Mutations in a minibinder against Cse2/CasB

The target was the bacterial type I-E CRISPR-associated protein Cse2/CasB.

Target sequence: MSNTHSPAEICKLWWGTCIAAETGGARQARAELRRAASVTDALGVSATHELNRRLVSAGFDLRKRWDGPDRLALIAVSLSHLTEDLGPSAAQRFGAGDPKALSGLRFNVLIRAKEPRQLMRPLARALRVTKGAANVRRLAADLYWWNDKTRTNWCFDYHGSTDAKPTPEETNA

Starting binder sequence: MSDYTRRAIRIIAYYEAGDDDAFVDNFFALKEDAGLTDDQQDELLDIIEDSVDAGEVDLEALEDFFRRAQ

A model of the two together, with the target as the first chain:
Amino acid sequence: MSNTHSPAEICKLWWGTCIAAETGGARQARAELRRAASVTDALGVSATHELNRRLVSAGFDLRKRWDGPDRLALIAVSLSHLTEDLGPSAAQRFGAGDPKALSGLRFNVLIRAKEPRQLMRPLARALRVTKGAANVRRLAADLYWWNDKTRTNWCFDYHGSTDAKPTPEETNA
Amino acid sequence: MSDYTRRAIRIIAYYEAGDDDAFVDNFFALKEDAGLTDDQQDELLDIIEDSVDAGEVDLEALEDFFRRAQ
């Protein structure tokens, strides 16, 4: 079996075709995912199941994990808030600026959320500060492997983002 | 003052004391115990954040929130 893509790259490719594309289907998928108030809402969206199908086809069946459906929903909803792929990570974007784009209070909620369903809505809210632009592959990877190491890395990105650039739309210089 | 309001005040105190684990753990526990929807959780976090930024607990906002949420 030949699989040359990581789960994160599969998520990024899905995002490109199903979320960020300038198609009626992608616009509908974004709208449905962005207004999902629960994991159940997100799992009712066809684009979520297309992501699942692609992951399963590559050997990454999230349904075999105890929190797999929740994690699938978390990834789909979170990526639906991005329409532009940048170099800086979401956590770097959260820490950008003085004062920081995302408050320390809100950031603490994110990095201390242990379960995907605890993270989904606070993260969706936090992603507003990115104005739809962050590193898509990194976000997908971080959510696919949301663990203590990932949370530690987010802390370094958030607190150490002294030179992270603003979104391309904000800087259009 | 409702019990949920007292817990929210304690959550703010944990944050201001720098006890981030107690802050977040008790915030999510309150969400579960009060049966808050995800939208209500986000509204509560707004009230908490506004209270922290103001340096003063917004008791009226908390009492009104929990009255509406129950």
């Amino acid at each position: 079996m030949s699989n040359t893509h990581s789960p994160a790259e599969i998520c990024k490719l899905w995002w490109g075709t199903c979320i960020a594309a300038e198609t009626g289907g992608a616009r509908q998928a974004r709208a449905e995912l962005r207004r999902a108030a629960s994991v159940t809402d997100a799992l009712g969206v066809s684009a979520t199941h297309e992501l699942n199908r692609r992951l399963v086809s590559a050997g990454f069946d999230l349904r075999k994990r105890w929190d797999g459906p929740d994690r699938l929903a978390l990834i789909a909803v979170s990526l639906s808030h991005l329409t532009e792929d940048l170099g800086p990570s979401a956590a770097q974007r959260f820490g950008a600026g003085d004062p920081k784009a995302l408050s320390g209070l809100r950031f603490n909620v994110l990095i201390r959320a242990k379960e995907p369903r605890q993270l989904m809505r606070p993260l969706a809210r936090a992603l507003r500060v990115t104005k739809g632009a962050a590193n898509v592959r990194r976000l997908a990877a971080d959510l696919y492997w949301w663990n203590d190491k990932t949370r530690t890395n987010w802390c370094f990105d958030y607190h150490g983002s002294t030179d992270a650039k603003p979104t391309p739309e904000e800087t259009n210089a | 003052m409702s019990d949920y309001t007292r817990r929210a005040i304690r959550i703010i105190a944990y944050y201001e004391a720098g006890d981030d684990d107690a802050f977040v753990d008790n915030f999510f526990a309150l969400k579960e115990d009060a049966g808050l929807t995800d939208d209500q959780q986000d509204e509560l976090l707004d009230i908490i954040e506004d209270s922290v930024d103001a340096g003063e607990v917004d008791l009226e906002a908390l009492e009104d929130f929990f009255r509406r949420a129950q």

All structures and binding effects described here were predicted, and none was measured.

The first mutant combined F28I in helix 2 with E49I in helix 3. F28 had rested against target V109, A113 and Q118, while E49 had hydrogen-bonded to target S103, touched L105 and formed a salt bridge with R106. Predicted recognition was poorer than in the parent, the best design so far. The binder sat differently, with I28 grazing target L105 and I49 against V109, R112 and Q118. Losing either the ring or the charge could have been responsible.

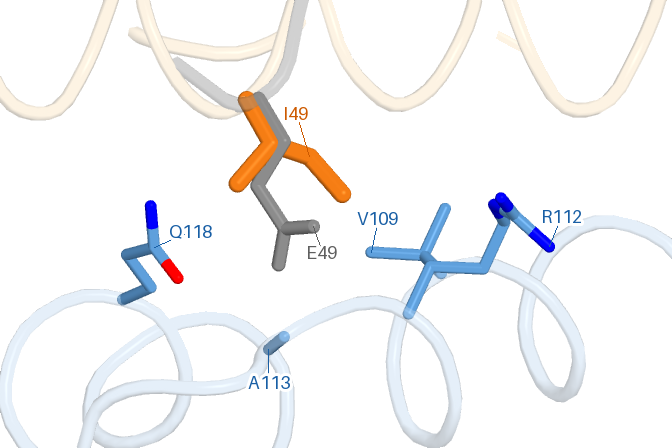
E49I (old side chain gray, new orange) with target V109, R112, A113 and Q118 (blue), the old binder overlaid on the new pose. Throughout, dashed lines are the polar contacts of just the one model drawn; the text goes by what most predictions agree on, which may be fewer bonds.

F23V shortened a helix 2 side chain that had lain against target L105 and V109. This mutant was predicted to underperform the parent. V23 reached only L105, the binder shifted, and its D20 lost a hydrogen bond to target N108. Valine was probably too small to span the hydrophobic patch.

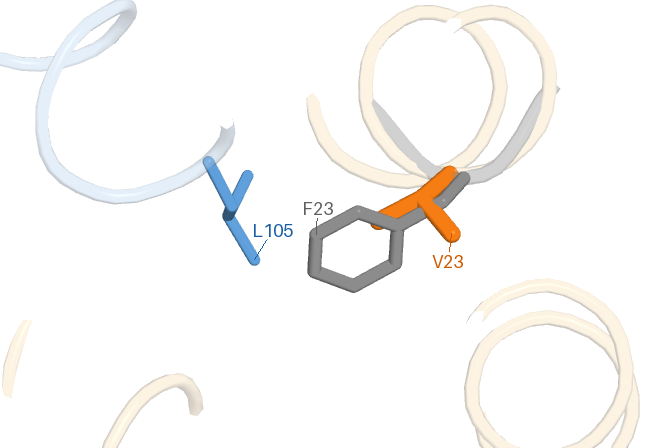
F23V beside target L105, with the old binder overlaid on the new pose.

F23M replaced the same ring, over target L105 and V109, with a flexible chain. When binding was modelled, the mutation hurt it. M23 only brushed target L105 and N108, and binder E49 and V52 drew away from L105. As with valine, hydrophobicity without the ring's shape seemed insufficient.

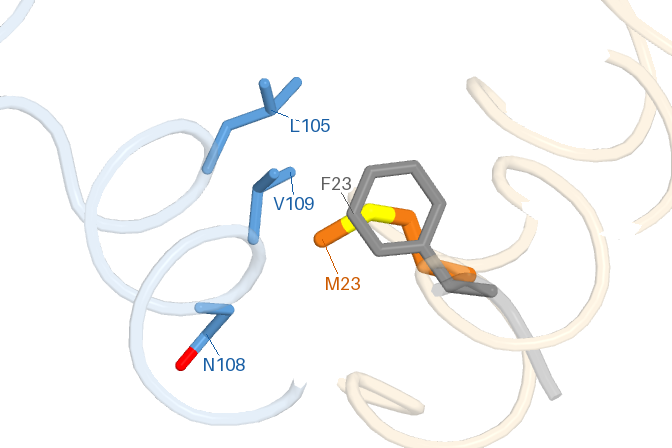
F23M with target L105, N108 and V109.

D21E lengthened a helix 2 acid that had formed a salt bridge with target R112. The prediction made it a likely improvement, and it was carried forward. E21 only grazed R112, while binder V24 gained contact with target N108. These changes did not clearly explain the benefit.

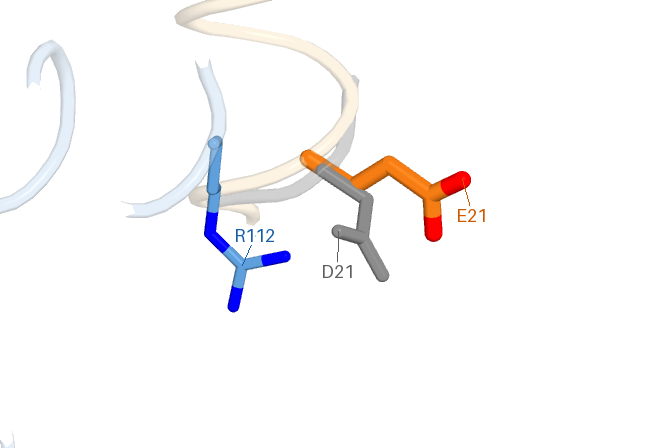
D21E beside target R112.

E49M removed the carboxylate from a side chain that had met target S103, L105 and R106. The mutant was expected to engage the target far less strongly than the parent. It could not be placed reliably, perhaps because methionine could not replace the salt bridge to R106 or the hydrogen bond to S103.

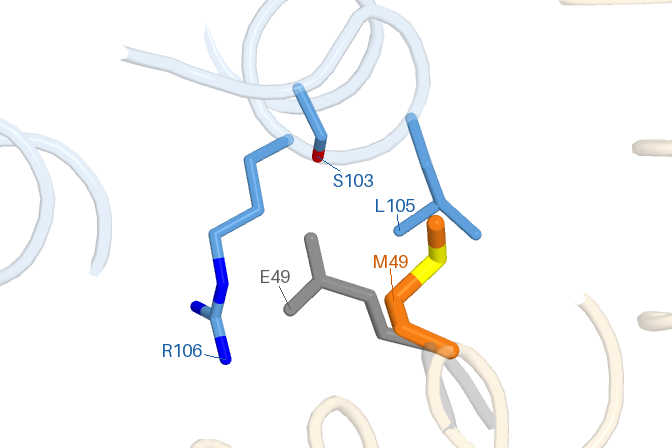
E49M overlaid on the parent's pose, with target S103, L105 and R106.

E21L put a hydrophobic residue where the binder's glutamate had lightly touched target R112. Predicted binding moved sharply downward. No dependable binding arrangement emerged, suggesting that an acid near this arginine mattered even without close contact.

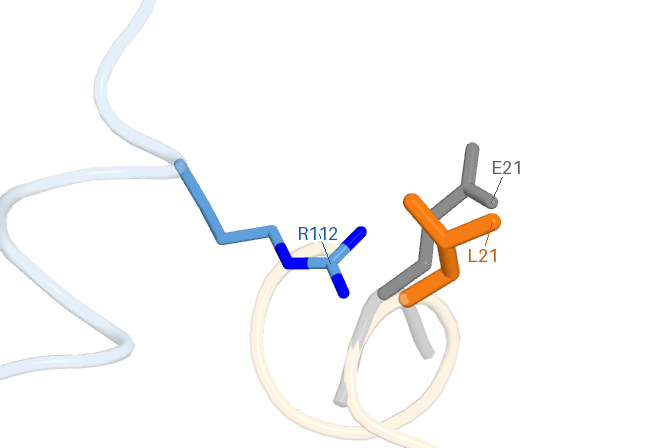
E21L beside target R112.

D20E and V24Y changed helix 2 together. D20 had hydrogen-bonded to target N108 and touched R112, while V24 had nestled against N108, V109 and R112. Computed recognition was far poorer than in the parent, and the binder's position was uncertain. Tyrosine may have crowded the valine's site, although the longer acid could also have contributed.

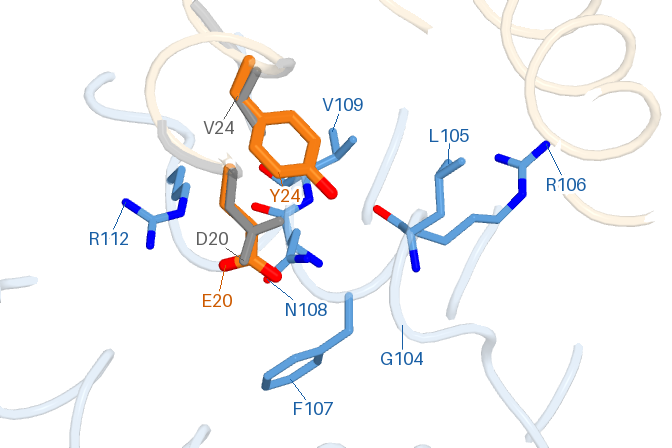
V24Y and D20E overlaid on the parent's pose, near target N108, V109 and R112.

E21Y and E49W exchanged two binder acids for aromatics, the first at the fringe of target R112 and the second against S103, L105 and R106. In the prediction, the pair greatly underperformed the parent. No reliable complex resulted. This fitted a need for glutamate at position 49, without isolating that change.

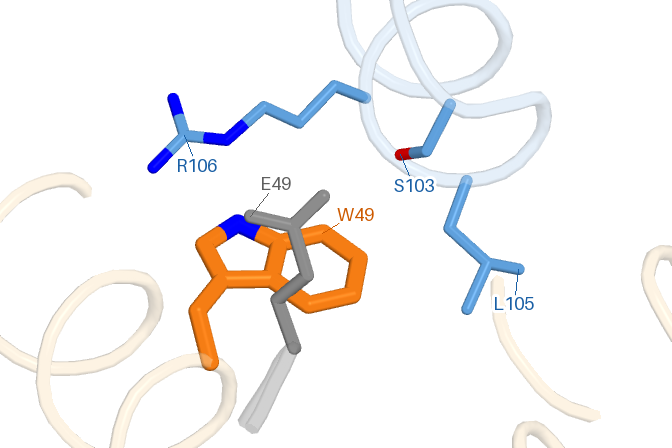
E49W with target S103, L105 and R106.

D20Q was paired with E21Y, altering the binder's hydrogen bond partner for target N108 and its light contact with R112. Modelling indicated that the pair hurt binding. Q20 kept the hydrogen bond but left R112, which Y21 only skimmed. Removing two negative charges near an arginine was a plausible cause.

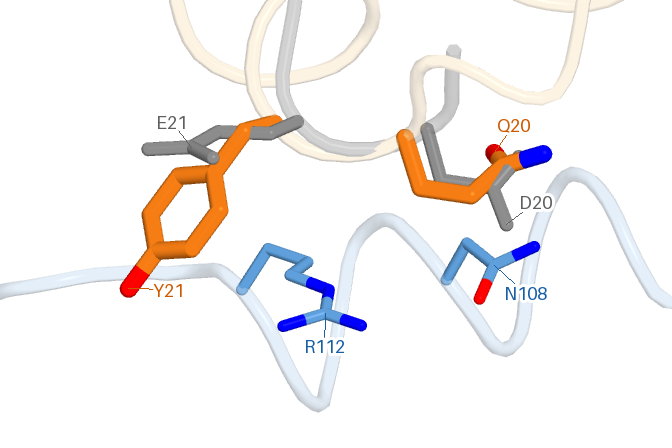
D20Q and E21Y with target N108 and R112.

L45M changed a helix 3 leucine seated among target L105, R106 and V109. It was predicted to be a large setback. The mutant had no trustworthy placement, so the site may have needed leucine's compact, branched shape.

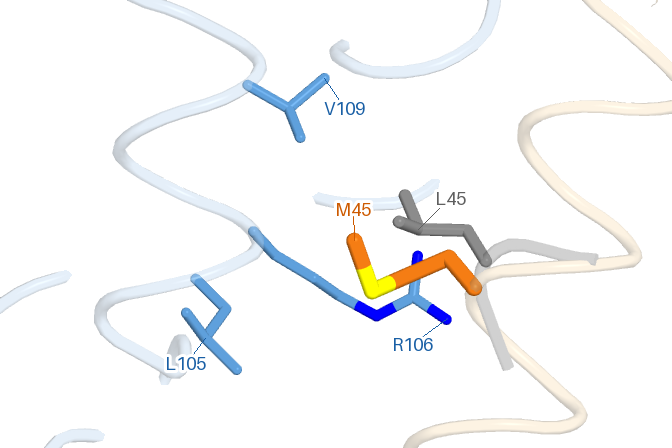
L45M with target L105, R106 and V109.

D20Q was then tried alone, replacing the binder's aspartate beside target N108 and R112. The mutant was computed to engage the target far less strongly than the parent. Q20 touched both residues but lacked the hydrogen bond, and binder D25 lost a salt bridge to target K114. These losses may have contributed, though it was unclear why the penalty had been smaller alongside E21Y.

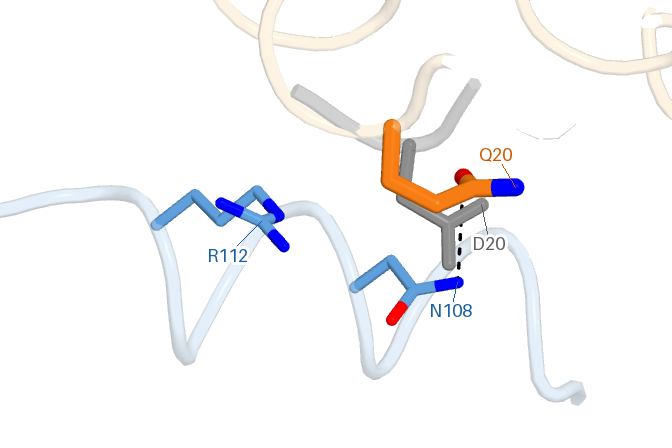
D20Q with target N108 and R112.

D20Y placed a ring at that same site by target N108 and R112, and came with D53N, at a helix 3 position without lasting target contact. Predicted binding moved upward, and both mutations entered the parent. Y20 lay against N108 and R112 without the hydrogen bond, so that bond was apparently dispensable, and N53 still had no steady partner. The ring may have offered a broad face to the arginine, but neither mutation was tested alone.

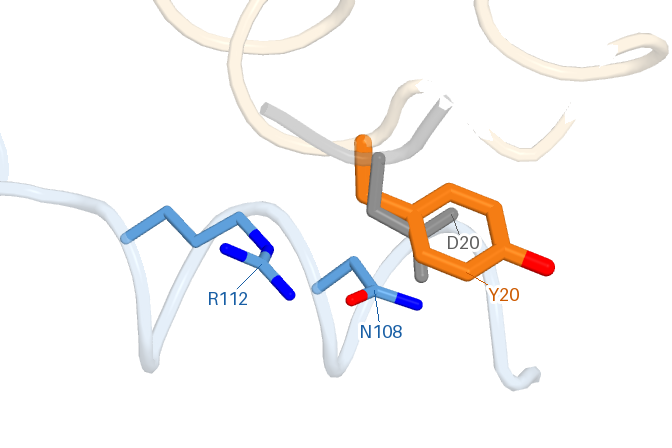
D20Y with target N108 and R112.

D42N neutralized a helix 3 acid that had formed a salt bridge with target R121. Predicted recognition was far poorer than in the parent. N42 made only glancing contact with target R106, R121, P122 and R125. Because asparagine is close to aspartate in size, the missing charge amid these arginines was the likely cause.

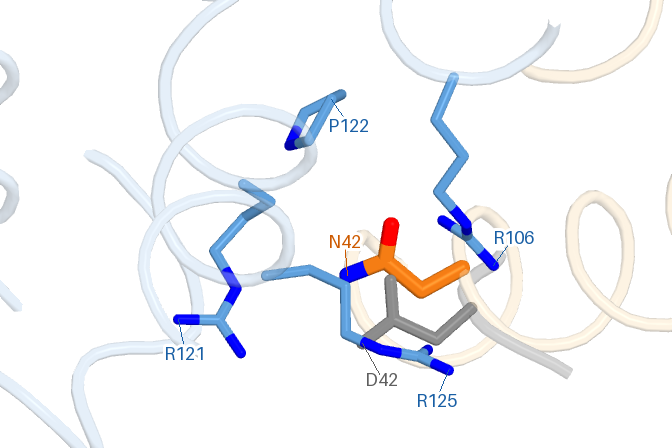
D42N with target R106, R121, P122 and R125.

D25V and D38E came together. In helix 2, D25 had paired with target K114, and in helix 3, D38 had touched target R121. The mutant was predicted to outperform the parent and took its place. V25 had no steady contact, E38 reached target A37 as well as R121, and binder E21 gained a salt bridge to target R112. The longer reach or the new bridge may have outweighed the lost one, but the mutations' shares were unknown.

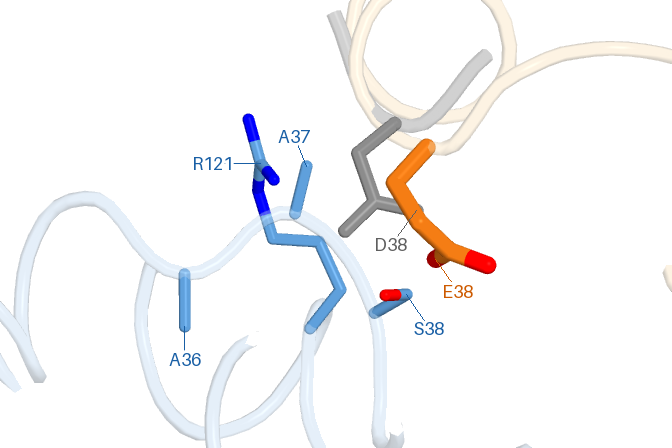
D38E with target A36, A37, S38 and R121.

Y15I was combined with E21S. Y15, in helix 1, had leaned on target L105 and hydrogen-bonded to its backbone, while E21 had paired with target R112. When evaluated, the mutations hurt predicted binding badly. I15 scarcely reached L105, S21 offered R112 only a hydrogen bond, and binder D42 traded its bridge to target R121 for one to R106. Losing either the tyrosine's anchorage or the glutamate's charge could have mattered.

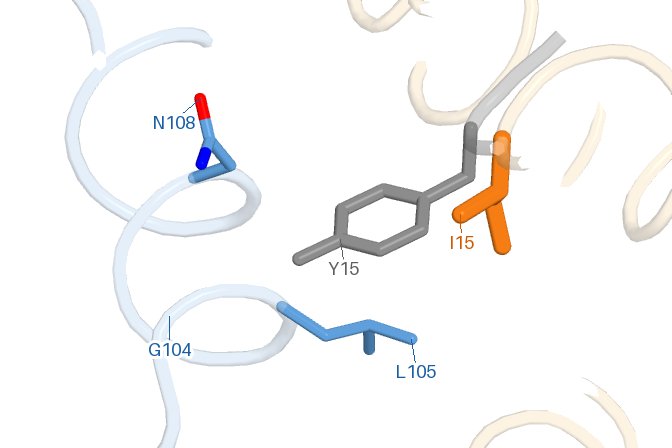
Y15I with target G104, L105 and N108.

E21Y, now on its own, replaced the binder's salt bridge partner for target R112. By prediction, it was a likely setback. Y21 made only marginal contact with R112, and binder E49 fitted less closely against target R106. As with leucine here, the lost negative charge probably contributed.

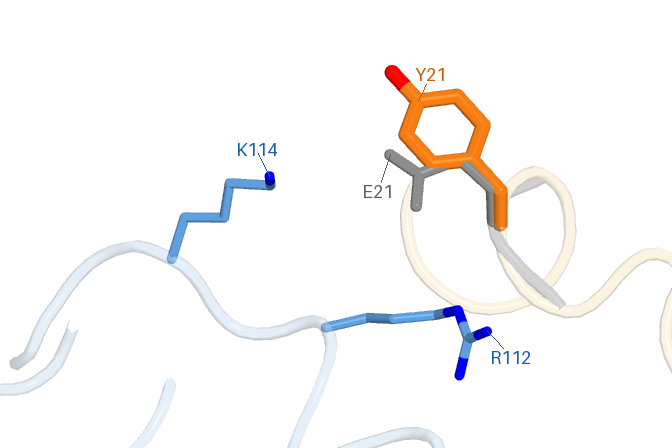
E21Y with target R112 and K114.

E38P put proline into helix 3 where glutamate had touched target A37 and R121. The direction of predicted binding was downward. P38 kept both contacts, but binder L45 and V52 lost touch with target L105. Proline may have altered how the helix was seated, at a cost that a new backbone hydrogen bond between binder D42 and target R106 did not offset.

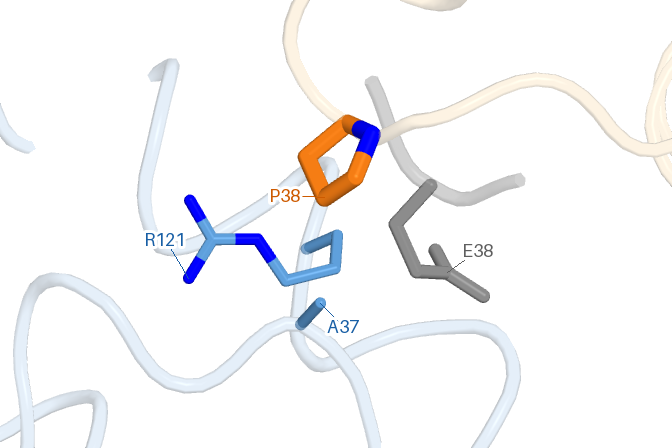
E38P with target A37 and R121.

The best design overall carried D20Y, D21E, D25V, D38E and D53N. It was predicted to bind far better than the starting design, and its interface was modelled with confidence.

Final binder sequence: MSDYTRRAIRIIAYYEAGDYEAFVVNFFALKEDAGLTEDQQDELLDIIEDSVNAGEVDLEALEDFFRRAQ

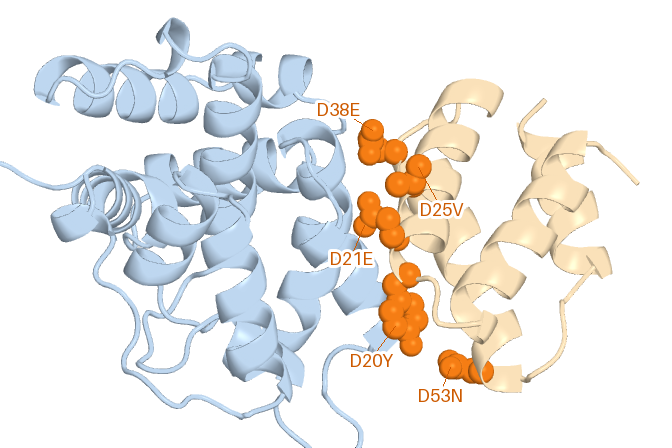
The final complex, with the target pale blue, the binder pale orange and side chains that differ from the start as orange spheres.

For this target, the predictions favored a well-fitted hydrophobic cover over L105 and V109, supplied by binder Y15, F23, V24, F28, L45 and V52. The evidence was clearest for phenylalanine at 23 and leucine at 45, where even methionine fared worse. Positions 15, 24 and 28 were changed only in double mutants, and 52 was never varied.

Around that patch, the predictions favored binder acids facing target arginines: E21 at R112, D42 at R121 and R125, and E49 at R106, with the untested D39 and D46 adding further salt bridges. Tyrosine at binder position 20 and glutamate at 38 suited the edges, each as part of a favorable pair. The changes to avoid were removing the charge at 21, 42 or 49, reshaping the side chains at 23 or 45, and introducing glutamine at 20 or proline at 38.